# Reading a minibinder interface, swap by swap

The target was the tRNA-binding domain of the phenylalanine–tRNA ligase beta subunit from Oceanobacillus iheyensis: AEKNENIVVGYVETCEKHPDADKLNVTQVSVGEETLQIVCGAPNIAKGQKVAVAKPGAVLPGNMKIKKVKLRGVESNGMICSLQELGLEEKYIPTDIAEGIFVFPEDEDIEVGSKVD

The starting design was a 68-residue minibinder: QSPEERIEKFIKENPKHVKRVAKKLGIEYVKAIFSKFLSKNLPPAFQEIVMRIILRRYAQIVEEEENN

The predicted pose of the binder on its target:
Amino acid sequence: AEKNENIVVGYVETCEKHPDADKLNVTQVSVGEETLQIVCGAPNIAKGQKVAVAKPGAVLPGNMKIKKVKLRGVESNGMICSLQELGLEEKYIPTDIAEGIFVFPEDEDIEVGSKVD
Amino acid sequence: QSPEERIEKFIKENPKHVKRVAKKLGIEYVKAIFSKFLSKNLPPAFQEIVMRIILRRYAQIVEEEENN
Repeated sequence: AEKNENIVVGYVETCEKHPDADKLNVTQVSVGEETLQIVCGAPNIAKGQKVAVAKPGAVLPGNMKIKKVKLRGVESNGMICSLQELGLEEKYIPTDIAEGIFVFPEDEDIEVGSKVD
Repeated sequence: QSPEERIEKFIKENPKHVKRVAKKLGIEYVKAIFSKFLSKNLPPAFQEIVMRIILRRYAQIVEEEENN
């Protein structure tokens, strides 16, 4: 299979509560030269995080195809991924990082927009 | 590069973390993590960075338990 070039490192520039959904947040996530609005339901989402972003067109393990969608009336242009969504079984993930989205540690020298190639 | 070569390279590049985790959880557990994740259709460099971070967190947990 070809590389999945639509999975990149993103930076959460803003994170605000969804106007019509108590457990959702509307985020603006930089992926380099563009910023994507992404609606995220993970409890650990916060401004200032480096995260794994699946852009529209990405195909994640389990044949999960990422598309632009509206969630409770707000457009979401991608997905901020958990480790499980990246394909790692929960039993192999330390429990404290298994819940919610995957956040790159601040001391990792990884570039926003990088396909980590 | 074969999955086995990728695992060997990863172990060579992360010897302290691998040793610590393998001592506590067993080398087969370390290999299982790599095997399951490395079989996914994701960019190889992305897989390796994520796996390094996961292994590092396991190593931290083991270290914390040893210091208590």

The site combined two short helical stretches of the target with neighboring loops. It offered hydrophobic side chains, including Leu86, Leu88, Tyr92, Phe102, Phe104 and Val116, alongside the acidic Glu89, Asp96, Asp107 and Glu108. The binder met this surface with helix 3, helix 4 and the loop between them.

All structures and binding effects here were computed, not measured. Each mutant was compared with the template it came from, meaning the best design up to that point.

## 1. Ala32His and Ile49Phe

The Ala32His/Ile49Phe mutant showed poorer predicted binding. On helix 3, Ala32 had only grazed target Tyr92, while Ile49 on helix 4 had nestled against target Phe104, Ile110 and Val116. The mutant could not be placed reliably on the target. A phenyl ring may have crowded that patch, but either swap could have been responsible.

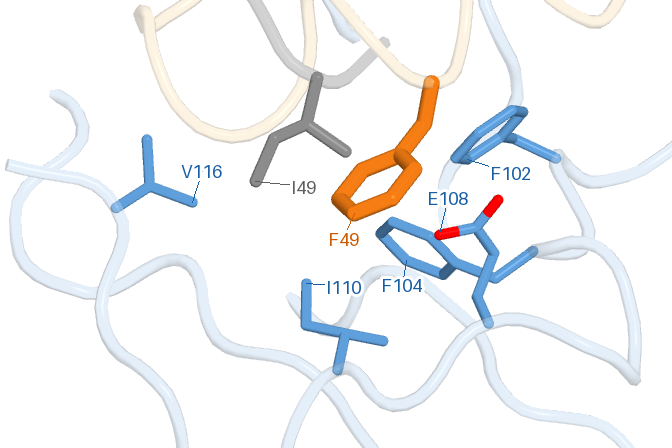
Ile49Phe near target Phe104, Ile110 and Val116, with the old side chain gray, the new one orange and target residues blue. Each close-up shows one of several predicted models, with close polar atoms joined by dashes; some don't hold up in repeat predictions, and the text doesn't count them.

## 2. Arg52Lys

Taken alone, Arg52Lys was predicted to loosen binding. Arg52, on helix 4, had formed a salt bridge with target Glu108. Lysine kept the charge, so arginine's longer reach or broader hydrogen-bonding tip may have mattered, though there was no dependable model of the complex to check this against.

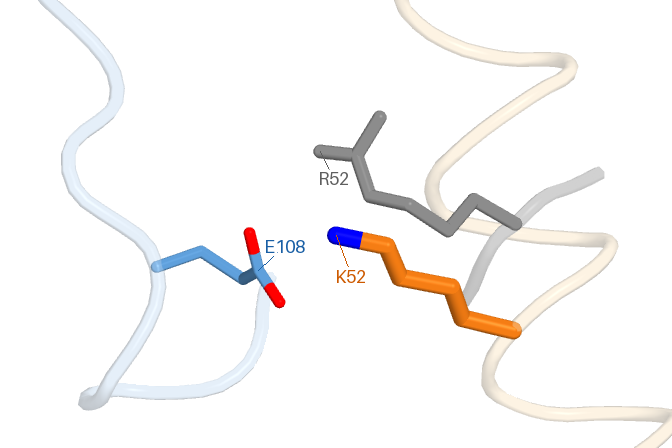
Arg52Lys beside target Glu108.

## 3. Ile54Leu

It seemed from the prediction that the Ile54Leu mutant bound about as strongly as the template. This helix 4 position stayed against target Leu88 and traded target Leu83 for Pro94. One hydrophobic contact apparently stood in for another, and the template kept isoleucine.

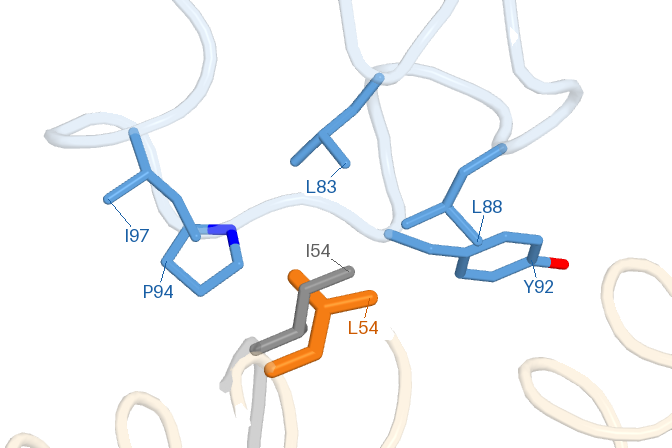
Ile54Leu among target Leu83, Leu88 and Pro94.

## 4. Lys36His and Leu42Phe

The Lys36His/Leu42Phe mutant showed weaker computed binding. Lys36 on helix 3 had leaned on target Tyr92, and Leu42 in the loop on target Leu86. Rigid rings may have fitted less easily than the aliphatic chains they replaced, but the mutant's placement was too uncertain to tell, and neither swap was tested separately.

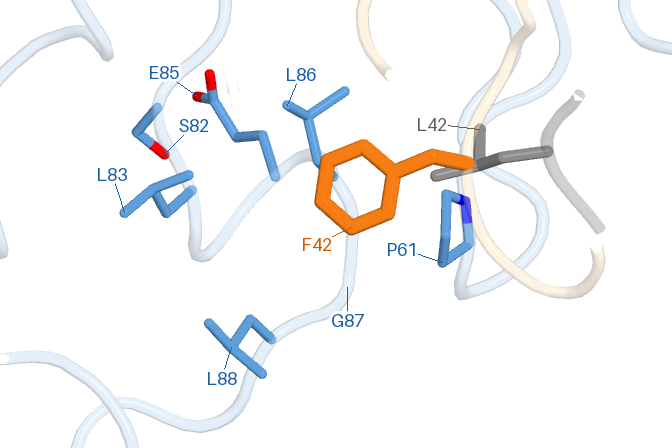
Leu42Phe, overlaid on the template's pose, near target Leu86, Gly87 and Leu88.

## 5. Phe46Tyr

On its own, Phe46Tyr was predicted to make binding far weaker. Phe46, early in helix 4, had sat among target Ile7, Ala52, Leu86, Phe104 and Val116, with a backbone-to-backbone hydrogen bond to Val116. No trustworthy pose emerged for the mutant. A plausible reason was the cost of pushing a polar hydroxyl into such an oily pocket.

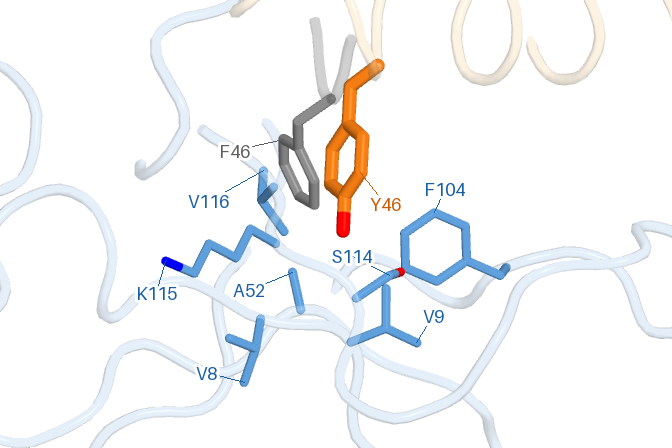
Phe46Tyr with target Ala52, Phe104 and Val116.

## 6. Val50Leu

The Val50Leu mutant appeared, as modelled, to hold the target about as well as the template did. Both side chains reached from helix 4 to target Phe102. Elsewhere, binder Lys40 gained a hydrogen bond to the backbone of target Gly87, while binder Phe37, Phe46 and Ile54 lost touch with target Leu86, Ala52 and Leu83, respectively. These shifts may have cancelled out, and valine stayed.

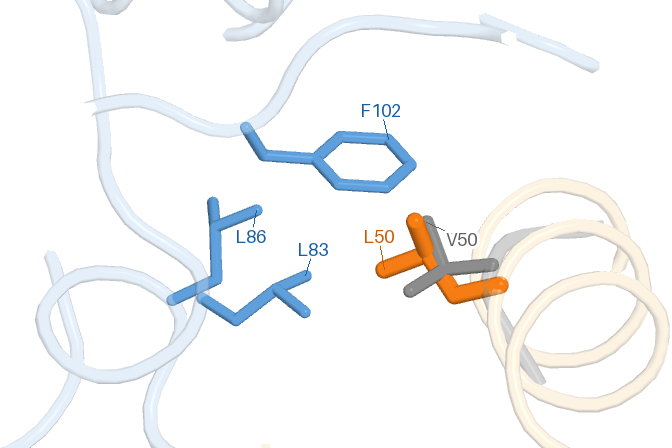
Val50Leu near target Leu83, Leu86 and Phe102.

## 7. Tyr58Pro

The Tyr58Pro mutant showed poorer predicted binding. Tyr58 had rested against target Tyr92 and Pro94 and hydrogen-bonded to the Tyr92 backbone. Proline lacks both the aromatic ring and the hydroxyl, and it may also have distorted helix 4. With no convincing bound structure, these explanations could not be separated.

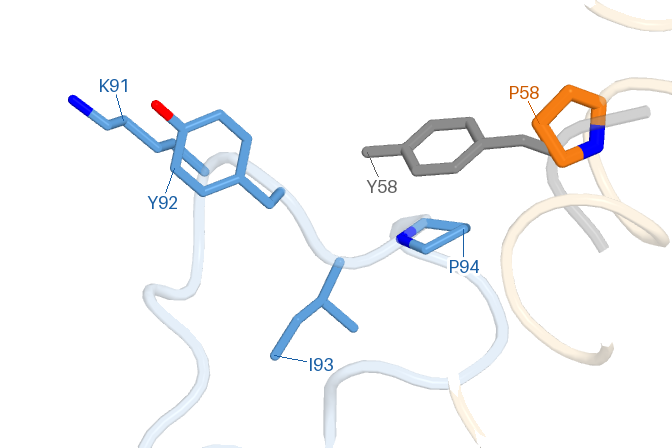
Tyr58Pro beside target Tyr92, Ile93 and Pro94.

## 8. Lys36Met

Taken alone, Lys36Met was expected to leave binding about as tight as before. Methionine preserved the helix 3 contact with target Tyr92 and also reached target Leu88 and Glu89. Touching more of the target brought no clear benefit, so the starting design remained the template.

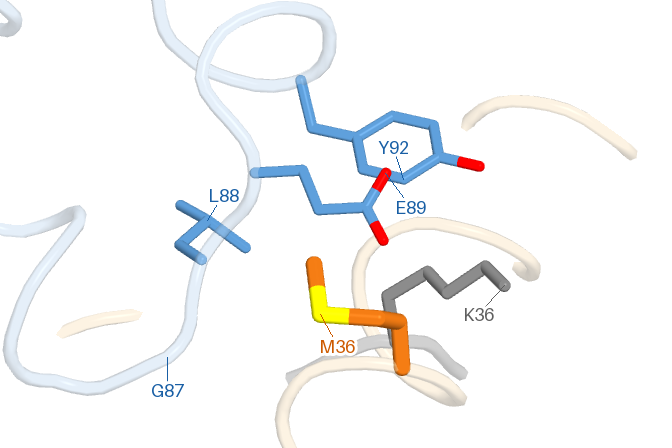
Lys36Met with target Leu88, Glu89 and Tyr92.

## 9. Phe46Met and Arg57Lys

It seemed that the Phe46Met/Arg57Lys mutant roughly matched the template in predicted affinity. On helix 4, Lys57 reproduced arginine's salt bridge to target Asp96 and its packing against target Pro94, Asp96 and Ile97. Met46 touched only target Ile7 and Val8, giving up most of phenylalanine's partners. The contacts did not explain why that loss was tolerated. Neither swap was kept.

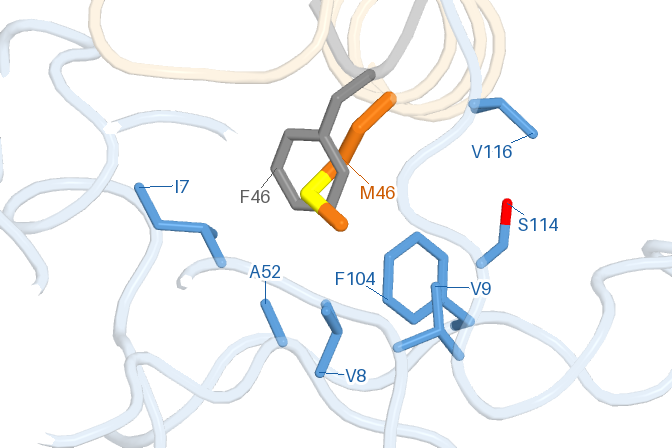
Phe46Met near target Ile7, Val8, Phe104 and Val116.

## 10. Lys36Arg and Pro43Thr

The Lys36Arg/Pro43Thr mutant showed far better predicted binding and became the template. On helix 3, Arg36 still lay against target Tyr92 and added a salt bridge to target Glu89. In the loop, Pro43 had touched target Asn4, whereas Thr43 lay along target Lys115, Val116 and Asp117. It hydrogen-bonded to the Lys115 backbone, and its own backbone paired with that of Val116.

Nearby, binder Leu42 moved from target Leu86 to Val116, and binder Lys40 left target Pro61 and hydrogen-bonded to the Gly87 backbone. Threonine offers a hydroxyl and a backbone NH, both absent from proline, which may have helped anchor the loop. Still, the credit belonged to the pair of swaps.

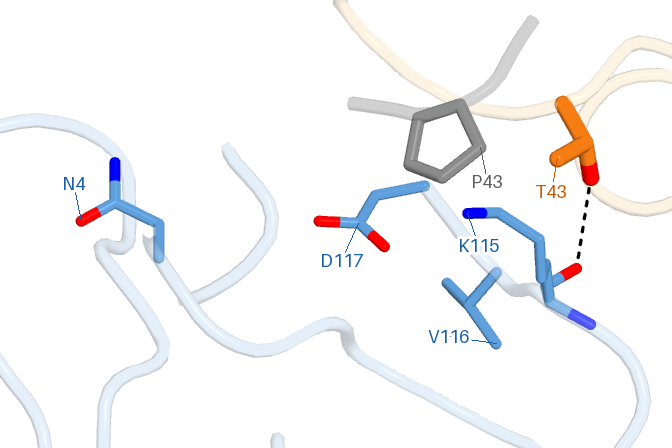
Pro43Thr with target Asn4, Lys115, Val116 and Asp117.

## 11. Thr43Phe and Ile49Ala

Taken together, Thr43Phe and Ile49Ala were predicted to weaken binding greatly. In the loop, Phe43 still touched target Lys115 and Asp117 but lost threonine's hydrogen bonds to the target backbone. On helix 4, Ile49 had pressed against target Phe104, Glu108 and Ile110, while alanine merely brushed Phe104 and Glu108. Lost loop bonding and thinner packing could both have contributed.

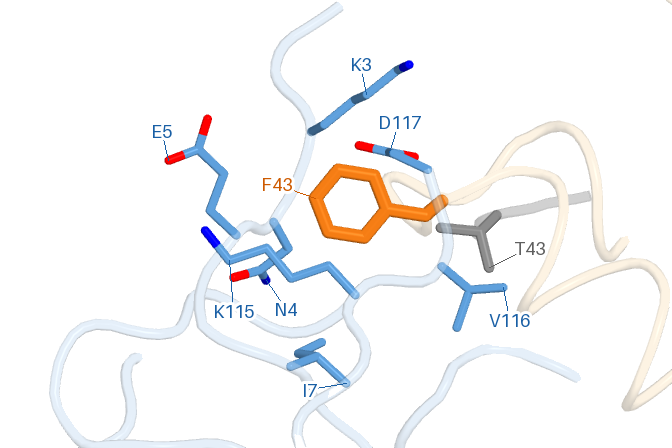
Thr43Phe near target Lys115, Val116 and Asp117.

## 12. Ile49Val and Arg52Asn

By the calculation, the Ile49Val/Arg52Asn mutant seemed to bind less strongly than the template. Both swaps shortened helix 4 side chains. Val49 retained target Phe104 and Glu108 but no longer reached Ile110, and neutral Asn52 gave up the salt bridge to target Glu108 without finding a lasting partner. Either loss could have accounted for the drop.

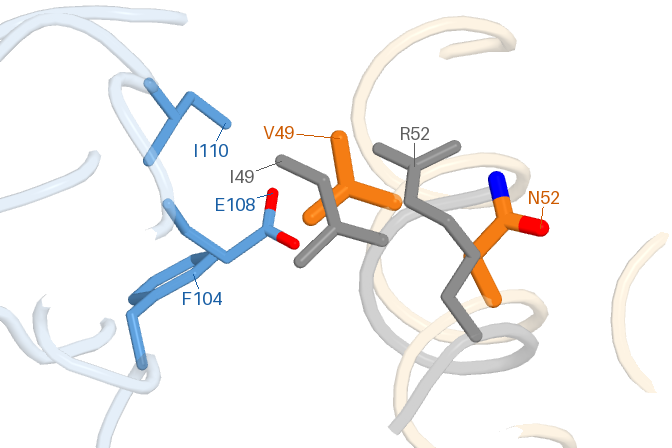
Ile49Val and Arg52Asn facing target Phe104, Glu108 and Ile110.

## 13. Phe37Ser

The Phe37Ser mutant showed poorer modelled binding. Like phenylalanine, serine touched target Leu88 from helix 3, but binder Lys40 lost both its packing and its hydrogen bond with target Gly87. A small polar side chain probably covered the leucine less well and gave the adjoining binder loop less support.

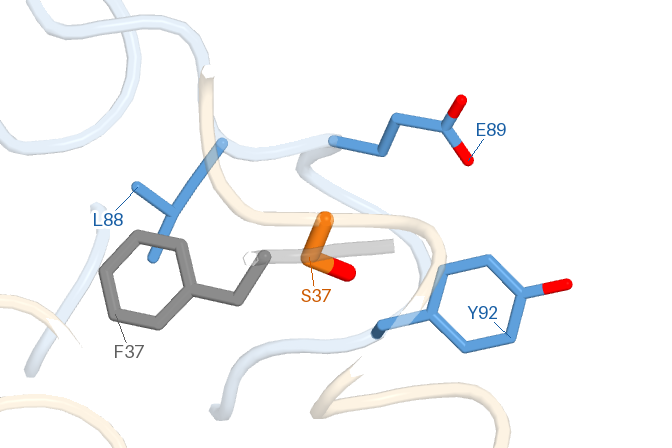
Phe37Ser near target Leu88, Glu89 and Tyr92.

## 14. Phe46Leu and Val50Met

As a pair, Phe46Leu and Val50Met were expected to give a far looser complex. On helix 4, Leu46 kept target Phe104 and Val116 but lost Leu86 and Phe102. Met50 stayed on target Phe102 and exchanged Leu83 for Leu86. Binder Thr43 also lost its hydrogen bond to the backbone of target Lys115, suggesting that the repacking disturbed the loop. Neither swap could be blamed individually.

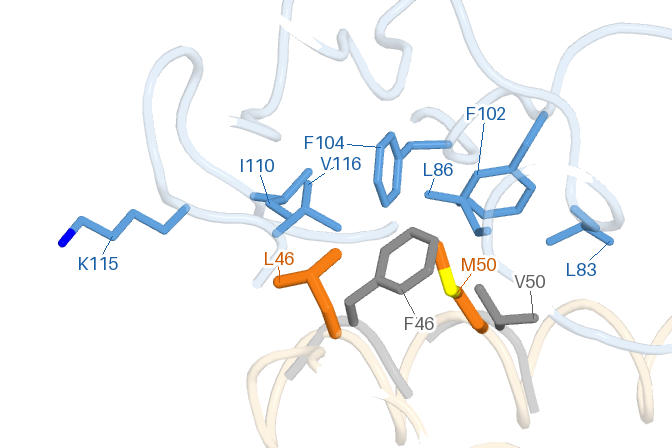
Phe46Leu and Val50Met among target Leu86, Phe102, Phe104 and Val116.

## 15. Ile53Lys

It seemed from the prediction that the Ile53Lys mutant bound far more strongly, and it became the template. From helix 4, lysine maintained isoleucine's contacts with target Ile97, Phe102 and Pro105 and added a hydrogen bond to the backbone of target Val103. Binder Leu42 also picked up target Leu88. Lysine probably suited this spot because its hydrocarbon stem could do the packing while its amino tip reached a backbone carbonyl.

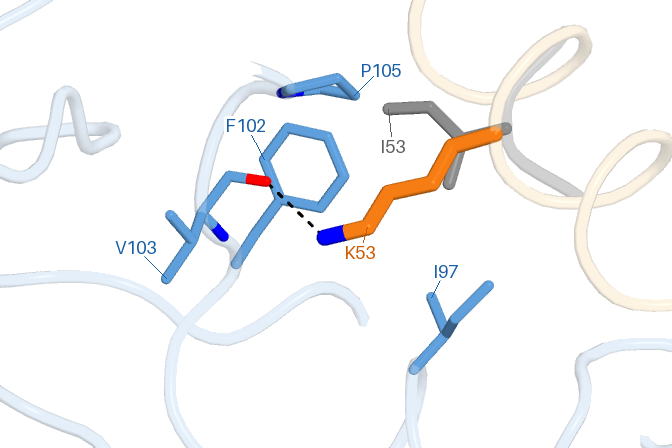
Ile53Lys with target Ile97, Phe102, Val103 and Pro105.

## 16. Ala32Glu

The Ala32Glu mutant showed essentially unchanged predicted binding. Ala32 on helix 3 had no consistent partner, whereas glutamate lay against target Tyr92 and hydrogen-bonded to it. Meanwhile, binder Leu42 lost target Leu88. That loss, or the cost of taking water away from a carboxylate, may have offset the new bond. The swap was not kept.

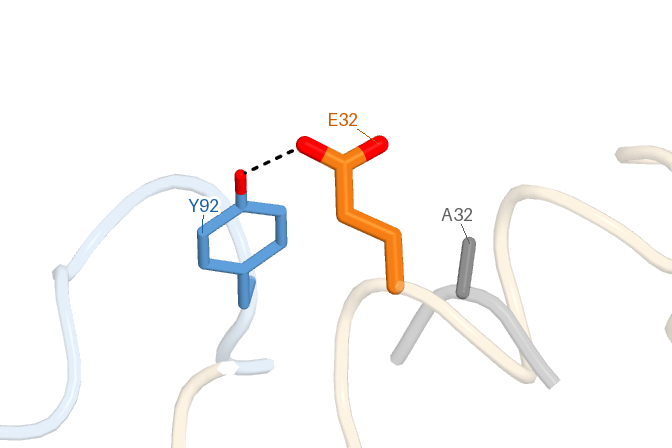
Ala32Glu beside target Tyr92.

## 17. Phe37Ile

Taken alone, Phe37Ile was predicted to tighten binding, and it was carried forward. Isoleucine met target Leu88 from helix 3, as phenylalanine had. Binder Lys40 gained a salt bridge to target Glu89, and binder Tyr29 recovered a hydrogen bond to the backbone of target Lys91, while binder Leu42 and Ile54 lost target Leu88 and Ile93, respectively. Being compact but, unlike serine, hydrophobic, isoleucine may have let its neighbors settle while still covering the leucine.

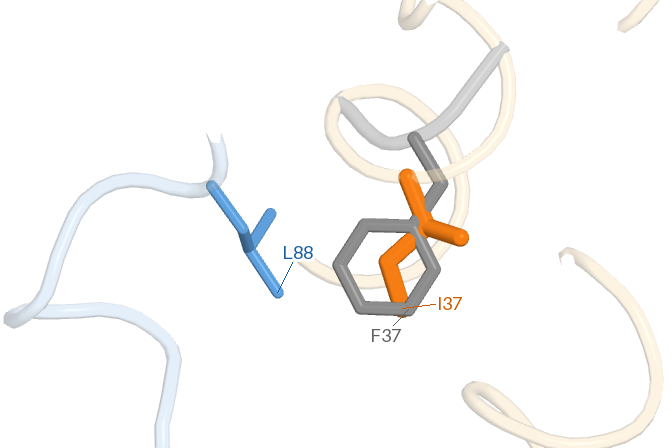
Phe37Ile beside target Leu88.

## The final design and what this target wants

The best design overall was mutant 17: QSPEERIEKFIKENPKHVKRVAKKLGIEYVKAIFSRILSKNLTPAFQEIVMRKILRRYAQIVEEEENN

It carried Lys36Arg, Phe37Ile, Pro43Thr and Ile53Lys. Its predicted binding was far better than the starting design's, and its interface was modelled with confidence.

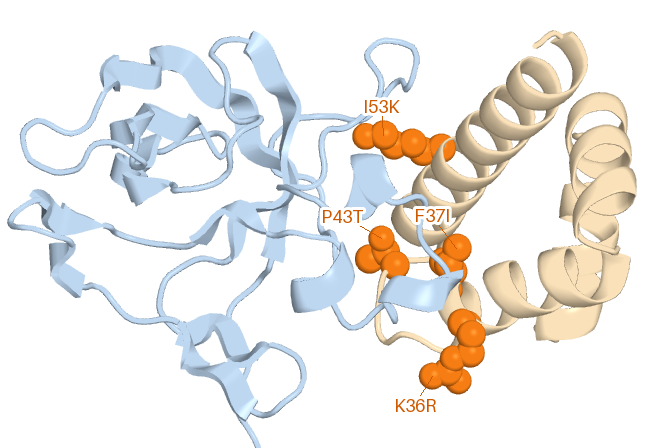
The final complex, with the target pale blue, the binder pale orange and side chains that differ from the start as orange spheres.

On helix 4, the predictions favored a hydrophobic center, with Phe46, Ile49 and Val50 covering the patch around target Phe102 and Phe104. Beside it, they favored long, positively charged side chains: Arg52 for target Glu108, Lys53 for the backbone of target Val103, and arginine or perhaps lysine at position 57 for target Asp96. Binder Tyr58 supplied a ring against target Pro94 and a hydrogen bond to the Tyr92 backbone.

On helix 3 and the loop, they favored compact, hydrophobic Ile37 against target Leu88, along with the combination of Arg36 for target Glu89 and Thr43 for the target backbone at Lys115 and Val116.

The predictions argued against tyrosine at binder position 46 above all other single swaps, and also against serine at 37, lysine at 52 and proline at 58. Resizing Ile49, placing rings at 36 and 42, or combining Leu46 with Met50 also looked unfavorable, though only double mutants spoke to these. Extra contacts did not always help, and the largest predicted gains came when the hydrophobic center stayed in place while new hydrogen bonds reached the target's backbone.